Student: The target is a HEAT repeat domain-containing protein from Pirellulaceae.

Target sequence: MPSLKENCLEPSQIIQDLSAAEASKRLAAAEACAKQPELAKMAVIPLCRVASDPDEQVVEWASAALEEMGPPSSDELDALVGMFSAEEATAYWAVTLVGRLKPRDVAVSKRLAELIVAAPTPDEVRNRAIWAIDQIGSSGPEVQQALEQAAQSQNPRTSRLATKALSKG

Starting minibinder: GVENMTPEEQRAKIRELKKAGDVAGMEKMLDELIALYKKVPDKNSDVARDLRINMGALARALGLDNELEERI

Predicted structure:
Amino acid sequence: MPSLKENCLEPSQIIQDLSAAEASKRLAAAEACAKQPELAKMAVIPLCRVASDPDEQVVEWASAALEEMGPPSSDELDALVGMFSAEEATAYWAVTLVGRLKPRDVAVSKRLAELIVAAPTPDEVRNRAIWAIDQIGSSGPEVQQALEQAAQSQNPRTSRLATKALSKG
Amino acid sequence: GVENMTPEEQRAKIRELKKAGDVAGMEKMLDELIALYKKVPDKNSDVARDLRINMGALARALGLDNELEERI
């Protein structure tokens, strides 16, 4: 059975092109990933990075790819958690993918809780972290405290999302 | 309506609505795409995928991304 043929080279080329200096290469790779979710799953980390790309069309296609790829491999969990502090759109998608993966690791739930309570966290990322907590079904004192703080937020959407998440617990 | 647009035409319309700040237009378009999506027999088809992509883009623009699953 061929294990290193066209499919291995295609994902390798997609990963390389997503990091290319030329926006046209990043764009073509992002579009390919959006049209082929199986390729997107092999390029998760570089797709998350280009979700914050300076080229708006690259951002659009990367977001489409990330929307459609479904859950990532559990092997990528640590790298995704490492991106929770990245640029807003990158952090948003990293949190989204962790929420889809639904890990049972308490450390991940604590990191999401930290993201929710941290003042510098952009509102869109905070709200998505609340969503991820709800998707995972996380509980425990750090999660409870984070949701209670968010329920008191001056941002009405944050308060509503946190209150809803608490009512499920 | 949206049923006569290609996925690319839908994306172009979404970009137009976002640039104009047309919240009511985006809400109407999201409702229309959801109605089309519910009618698609094969949720694993390219048609369903393209609709989900465009619904997701509108939901994120409207601040409805965390609530979209309940509407589908």

Tutor: Every structure and every effect on binding here comes from prediction, not measurement.

Student: What does the first trial, R11K in the binder's first helix, do?

Tutor: It comes out level with the starting design. Lysine lies against the target's W61 just as arginine does, and binder E8 now meets that ring too, though near the target's like-charged E31. Either long side chain seems able to cover the tryptophan. The starting design remains the current lead.

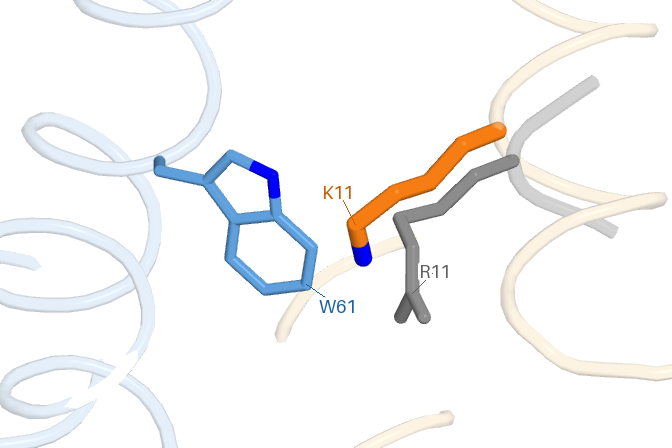
R11K beside the target's W61, with the old side chain gray, the new one orange and target residues blue. In every panel, a dashed line is a polar contact in that particular model; only those that persist from model to model count as bonds in the text.

Student: And R49Y, in helix 3?

Tutor: That comes out far behind in the prediction. Arginine hydrogen-bonds to the backbone of the target's K35 and rests against its E68. Tyrosine keeps the E68 contact and bonds to the backbone of A34 instead. Losing a flexible, positive side chain beside a glutamate may matter, but the contacts alone don't explain so large a drop.

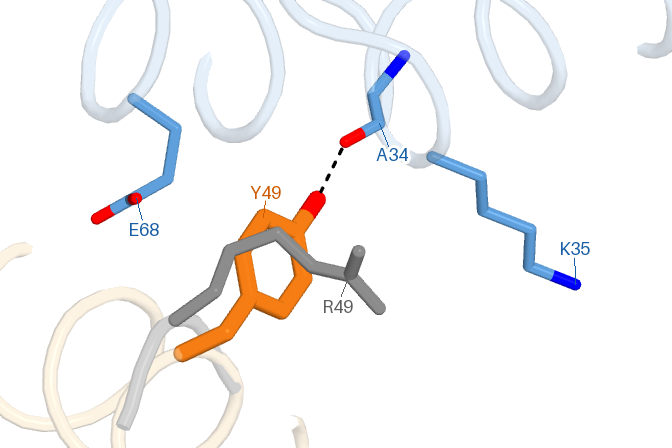
R49Y with the target's A34, K35 and E68.

Student: What about tryptophan at position 11, R11W?

Tutor: The prediction is about even, so the current lead stands. The new ring gives up arginine's contact with the target's W61 and settles against its E60, making a hydrogen bond. The position appears to accept quite different large side chains.

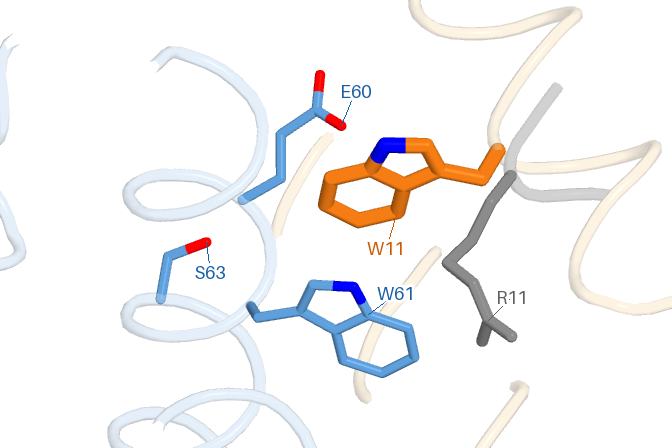
R11W near the target's E60, W61 and S63.

Student: How does R52Q fare in helix 3?

Tutor: It neither gains nor loses ground. Arginine lies along the target's E68 and forms a salt bridge with it, while neutral glutamine only grazes the target's E67. That bridge looks dispensable, and the change is not kept.

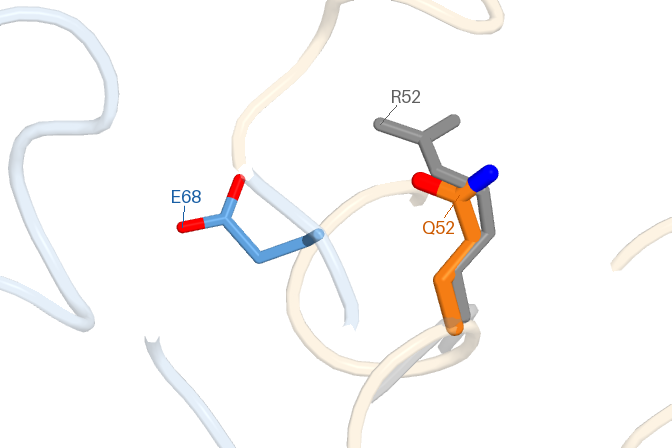
R52Q beside the target's E68.

Student: What happens with R15K, in helix 1?

Tutor: Another tie, leaving the current lead in place. Lysine loses arginine's close packing against the target's E60 but preserves the salt bridge, so the extra packing seems to add little.

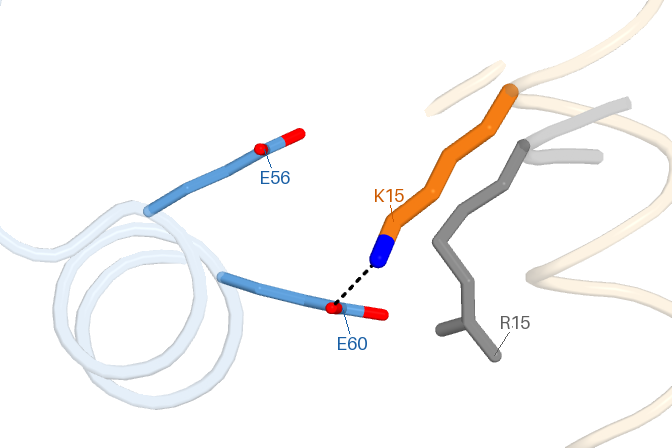
R15K with the target's E56 and E60.

Student: And D65E, in helix 4?

Tutor: It comes out behind. Aspartate touches and hydrogen-bonds to the target's Y92 and forms salt bridges with its R128 and R157, despite the negative E124 nearby. Glutamate keeps only the packing against Y92, and binder R60 loses touch with that ring. The charge is the same, so the extra carbon probably carries the carboxylate out of position.

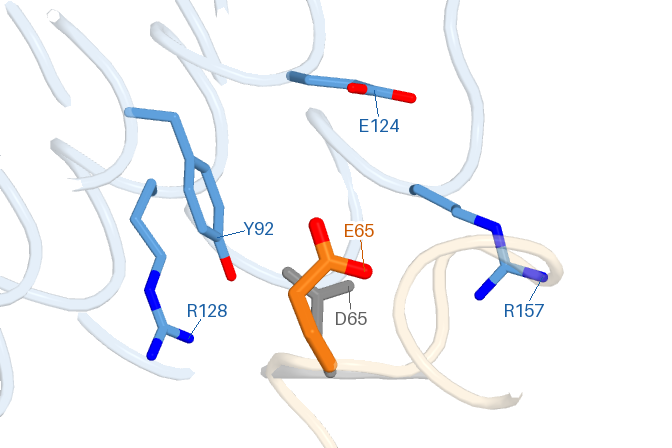
D65E among the target's Y92, E124, R128 and R157.

Student: What do N4S/L30F do together?

Tutor: The pair comes out ahead in the prediction and becomes the current lead. Position 4 is in a loop and position 30 in helix 2, and neither has a steady target contact before or after. Elsewhere, binder R49 now leans against the target's K35. An effect on the binder's own fold is possible, but the contacts give no clear reason, and neither change can take the credit alone.

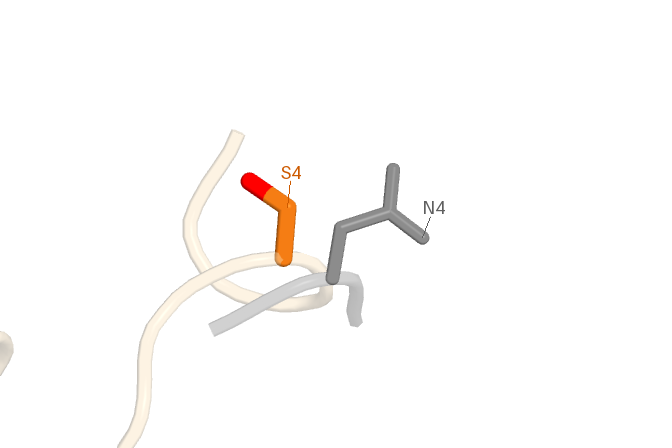
N4S, with no target residue close enough to be drawn.

Student: On that design, how does L64E in helix 4 compare?

Tutor: It comes out level and is not carried forward. Leucine and glutamate both just brush the target's R157, so the added charge finds no salt bridge. The binder shifts, with R15 letting go of the target's E60, binder R60 pairing with it instead, and binder I53 reaching the target's W61. These exchanges appear to balance.

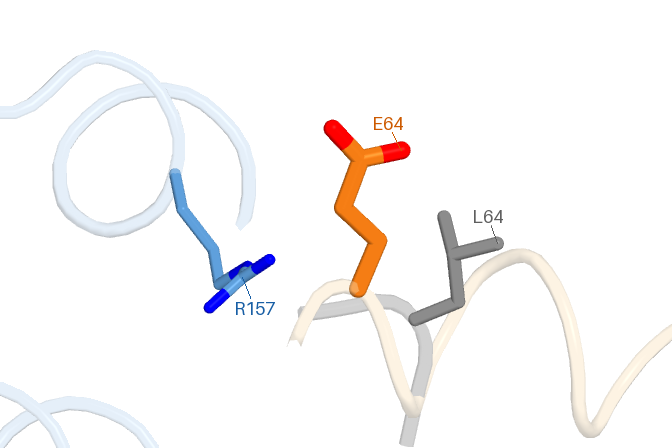
L64E near the target's R157.

Student: What about N66K, also in helix 4?

Tutor: This one falls behind the current lead. Asparagine hydrogen-bonds to the target's R128 and nestles against its W131 and L161. With lysine the binder repositions, and the side chain goes to the target's Y92 and E124. New salt bridges, from K66 to E124 and from binder E69 to R128, evidently don't make up the loss. A compact, neutral side chain probably suits the original site better than a long, positive one.

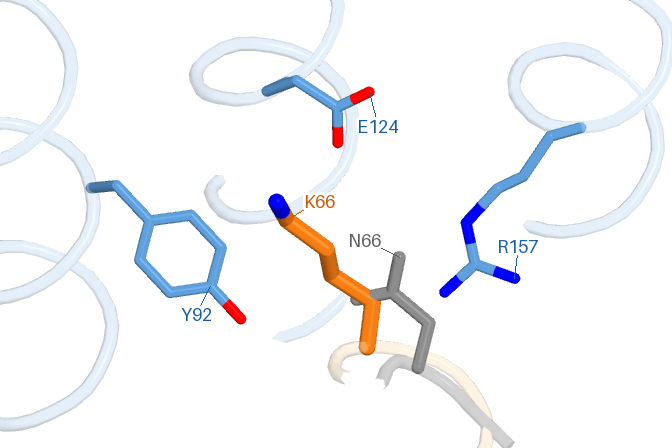
N66K with the target's Y92, E124 and R157, the old binder laid onto the new pose.

Student: And the combination R11K/D65K?

Tutor: The prediction puts it behind. Binder K11 still covers the target's W61, but K65 only lies against the target's Y92, without aspartate's hydrogen bonds or its salt bridges to R128 and R157, and the binder shifts. R11K alone was neutral in the starting design, which points to D65K, a positive charge introduced beside the target's arginines.

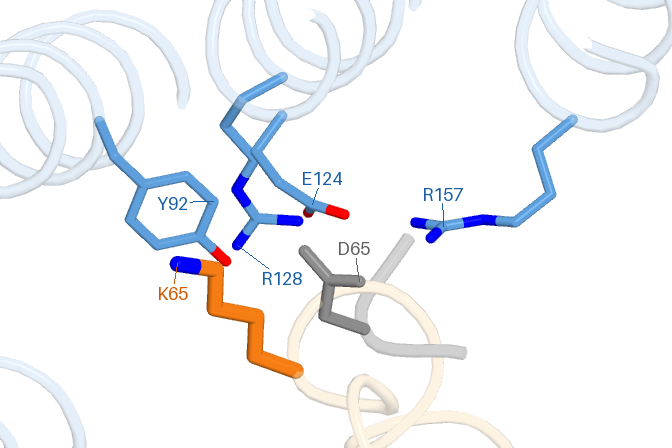
D65K among the target's Y92, E124, R128 and R157.

Student: How does N66S/E67R do?

Tutor: It also comes out behind. Serine hydrogen-bonds to the target's R157 in place of asparagine's contacts with R128, W131 and L161. At binder position 67, glutamate's salt bridge to the target's R160 disappears, and arginine finds no lasting partner. The binder moves as well. Lost packing and reversed charge could each contribute, and this trial can't separate them.

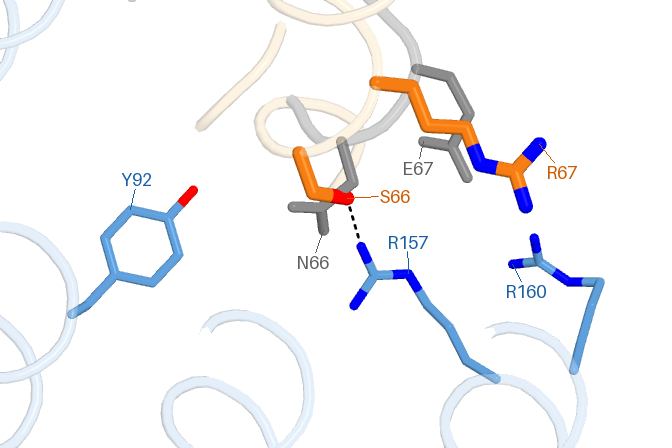
N66S/E67R with the target's Y92, R157 and R160, the old binder laid onto the new pose.

Student: What about G56H/R60L, both in helix 3?

Tutor: Together they trail the current lead. Glycine hardly reaches the target's E67, whereas histidine touches it and makes a hydrogen bond. Leucine keeps arginine's contact with the target's Y92 but loses W93 and the salt bridge to the target's E67. Arginine can serve an acid and aromatic rings at once, so its removal is a plausible cost, though histidine may share the blame.

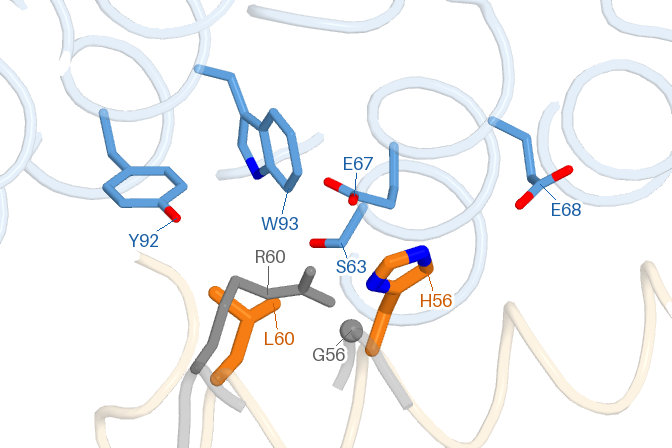
G56H/R60L with the target's S63, E67, E68, Y92 and W93.

Student: And the binder's E67T on its own?

Tutor: Behind in the prediction. The salt bridge to the target's R160 goes, and threonine makes only glancing contact with the target's E67 and R128 as the binder shifts. Together with the previous trial at this position, that suggests a preference for an acid that can reach the target's arginines.

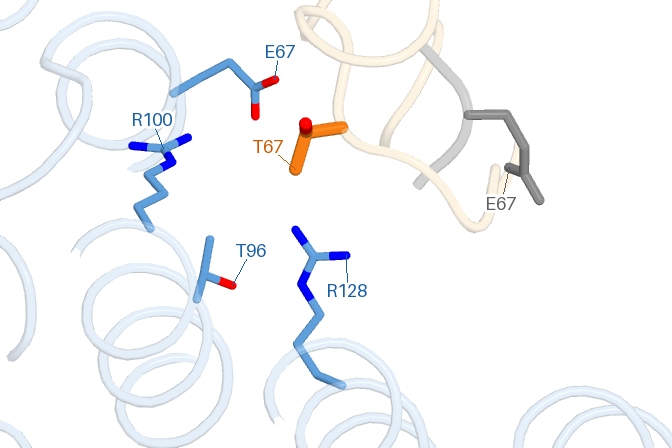
The binder's E67T with the target's E67, T96, R100 and R128, the old binder laid onto the new pose.

Student: How does an aromatic ring fare at position 65, with D65Y?

Tutor: It comes out behind. Tyrosine lies against the target's Y92 and E124 but makes none of aspartate's hydrogen bonds or salt bridges. The binder shifts and its E69 pairs with the target's R128, yet this and the ring's packing seem a poor substitute for a well-placed carboxylate.

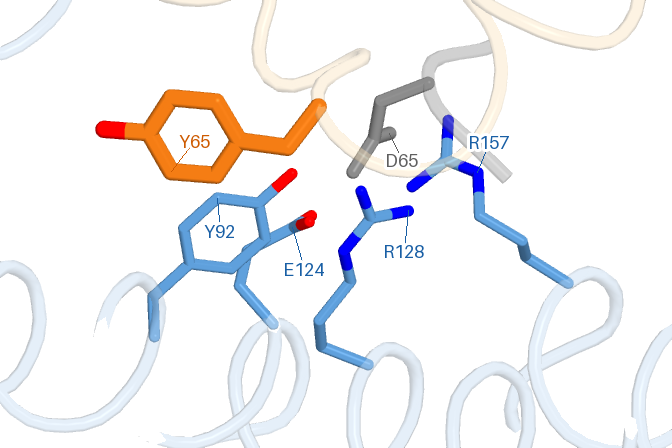
D65Y among the target's Y92, E124, R128 and R157.

Student: What does D50E do, in helix 3?

Tutor: It moves ahead and joins N4S/L30F in the current lead. Neither acid has a steady contact with the target, but the neighbouring binder R49 gains a hydrogen bond to the backbone of the target's A34. Glutamate generally suits a helix better than aspartate and may help position R49, though that is only an inference.

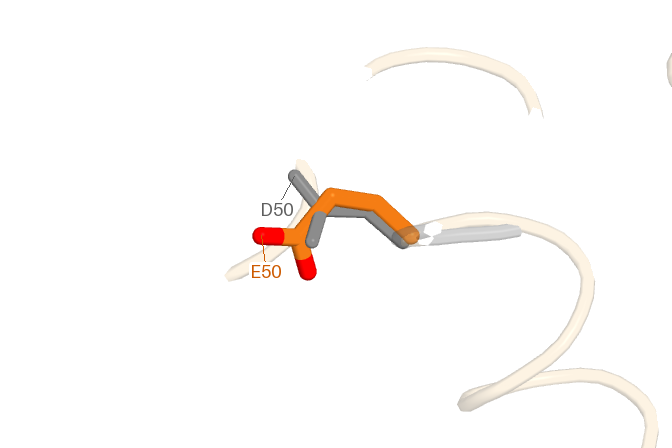
D50E, with no target residue close enough to be drawn.

Student: And D65I?

Tutor: That lands far behind in the prediction. Isoleucine touches the target's Y92 but makes no hydrogen bond to it and no salt bridge to R128 or R157. The binder shifts, and its R49 loses the bond to the target's A34. Like the other replacements here, it gives up aspartate's polar network, though the contacts don't show why the drop is larger.

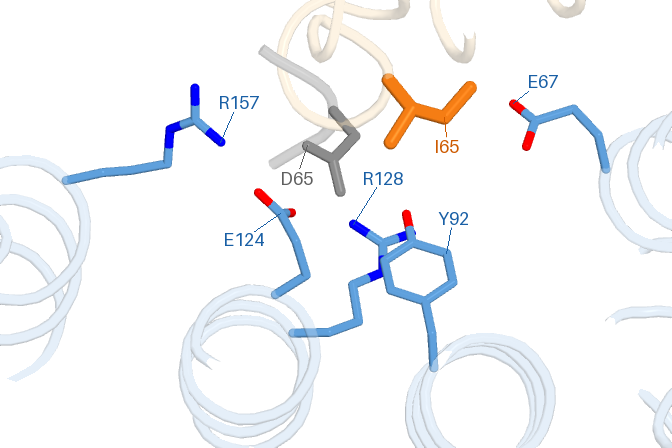
D65I among the target's E67, Y92, E124, R128 and R157.

Student: What about R71M, in helix 4?

Tutor: It comes out ahead and is kept in the current lead. Neither side chain holds a steady target contact, but binder N66 gains a hydrogen bond to the backbone of the target's N127. Removing a positive charge may help this helix settle against a basic surface, although the contacts don't establish that.

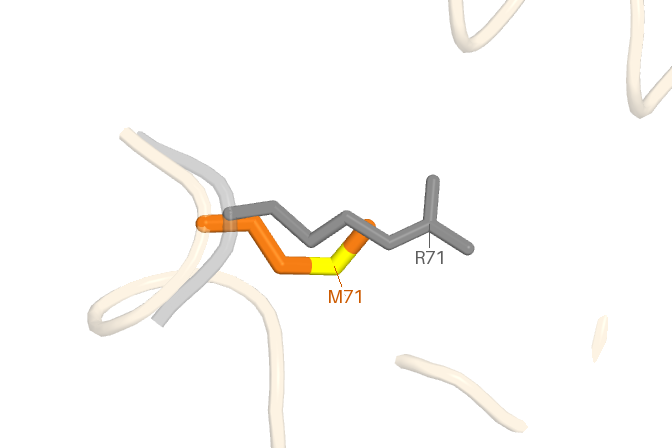
R71M, with no target residue close enough to be drawn.

Student: Which design is best overall?

Tutor: The one carrying N4S/L30F/D50E/R71M. It comes out far ahead of the start, with a confidently predicted interface, although none of those positions makes steady contact with the target.

Final sequence: GVESMTPEEQRAKIRELKKAGDVAGMEKMFDELIALYKKVPDKNSDVARELRINMGALARALGLDNELEEMI

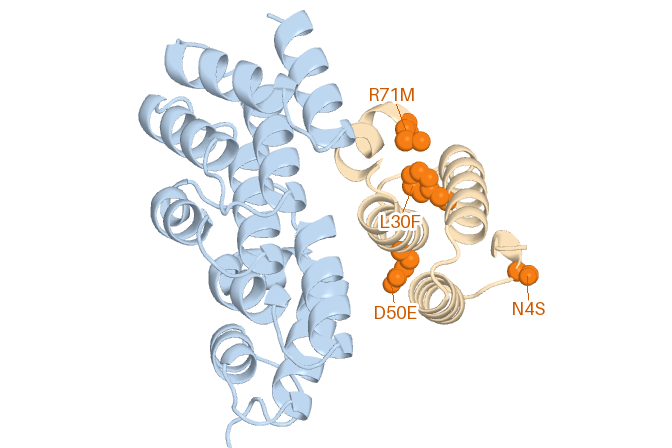
The final complex, with the target pale blue, the binder pale orange and the side chains that differ from the start as orange spheres.

Student: So what does this target want from a binder?

Tutor: The predictions favor acidic and compact polar side chains on helix 4, facing the target's basic patch. The clearest case is binder D65, whose short carboxylate engages the target's Y92, R128 and R157. Binder N66 fits against the target's W131 and L161 while bonding to N127 and R128. Binder E67 pairs with the target's R157 or R160, depending on the design. The bonds from binder G63's backbone to R157 and from binder E70 to K164 are untested.

On helix 3, the predictions favor arginine at 49, by the target's A34 and E68, and probably at 60, by the target's E67, Y92 and W93. Binder I53, also untested, supplies packing against the target's A64 and E68. Positions 11, 15, 52 and 64 tolerate the changes tried, and the predicted gains come from positions outside the direct interface.

For predicted binding, avoid longer, positive or hydrophobic replacements for D65, lysine at 66, loss of the acid at 67 and tyrosine at 49.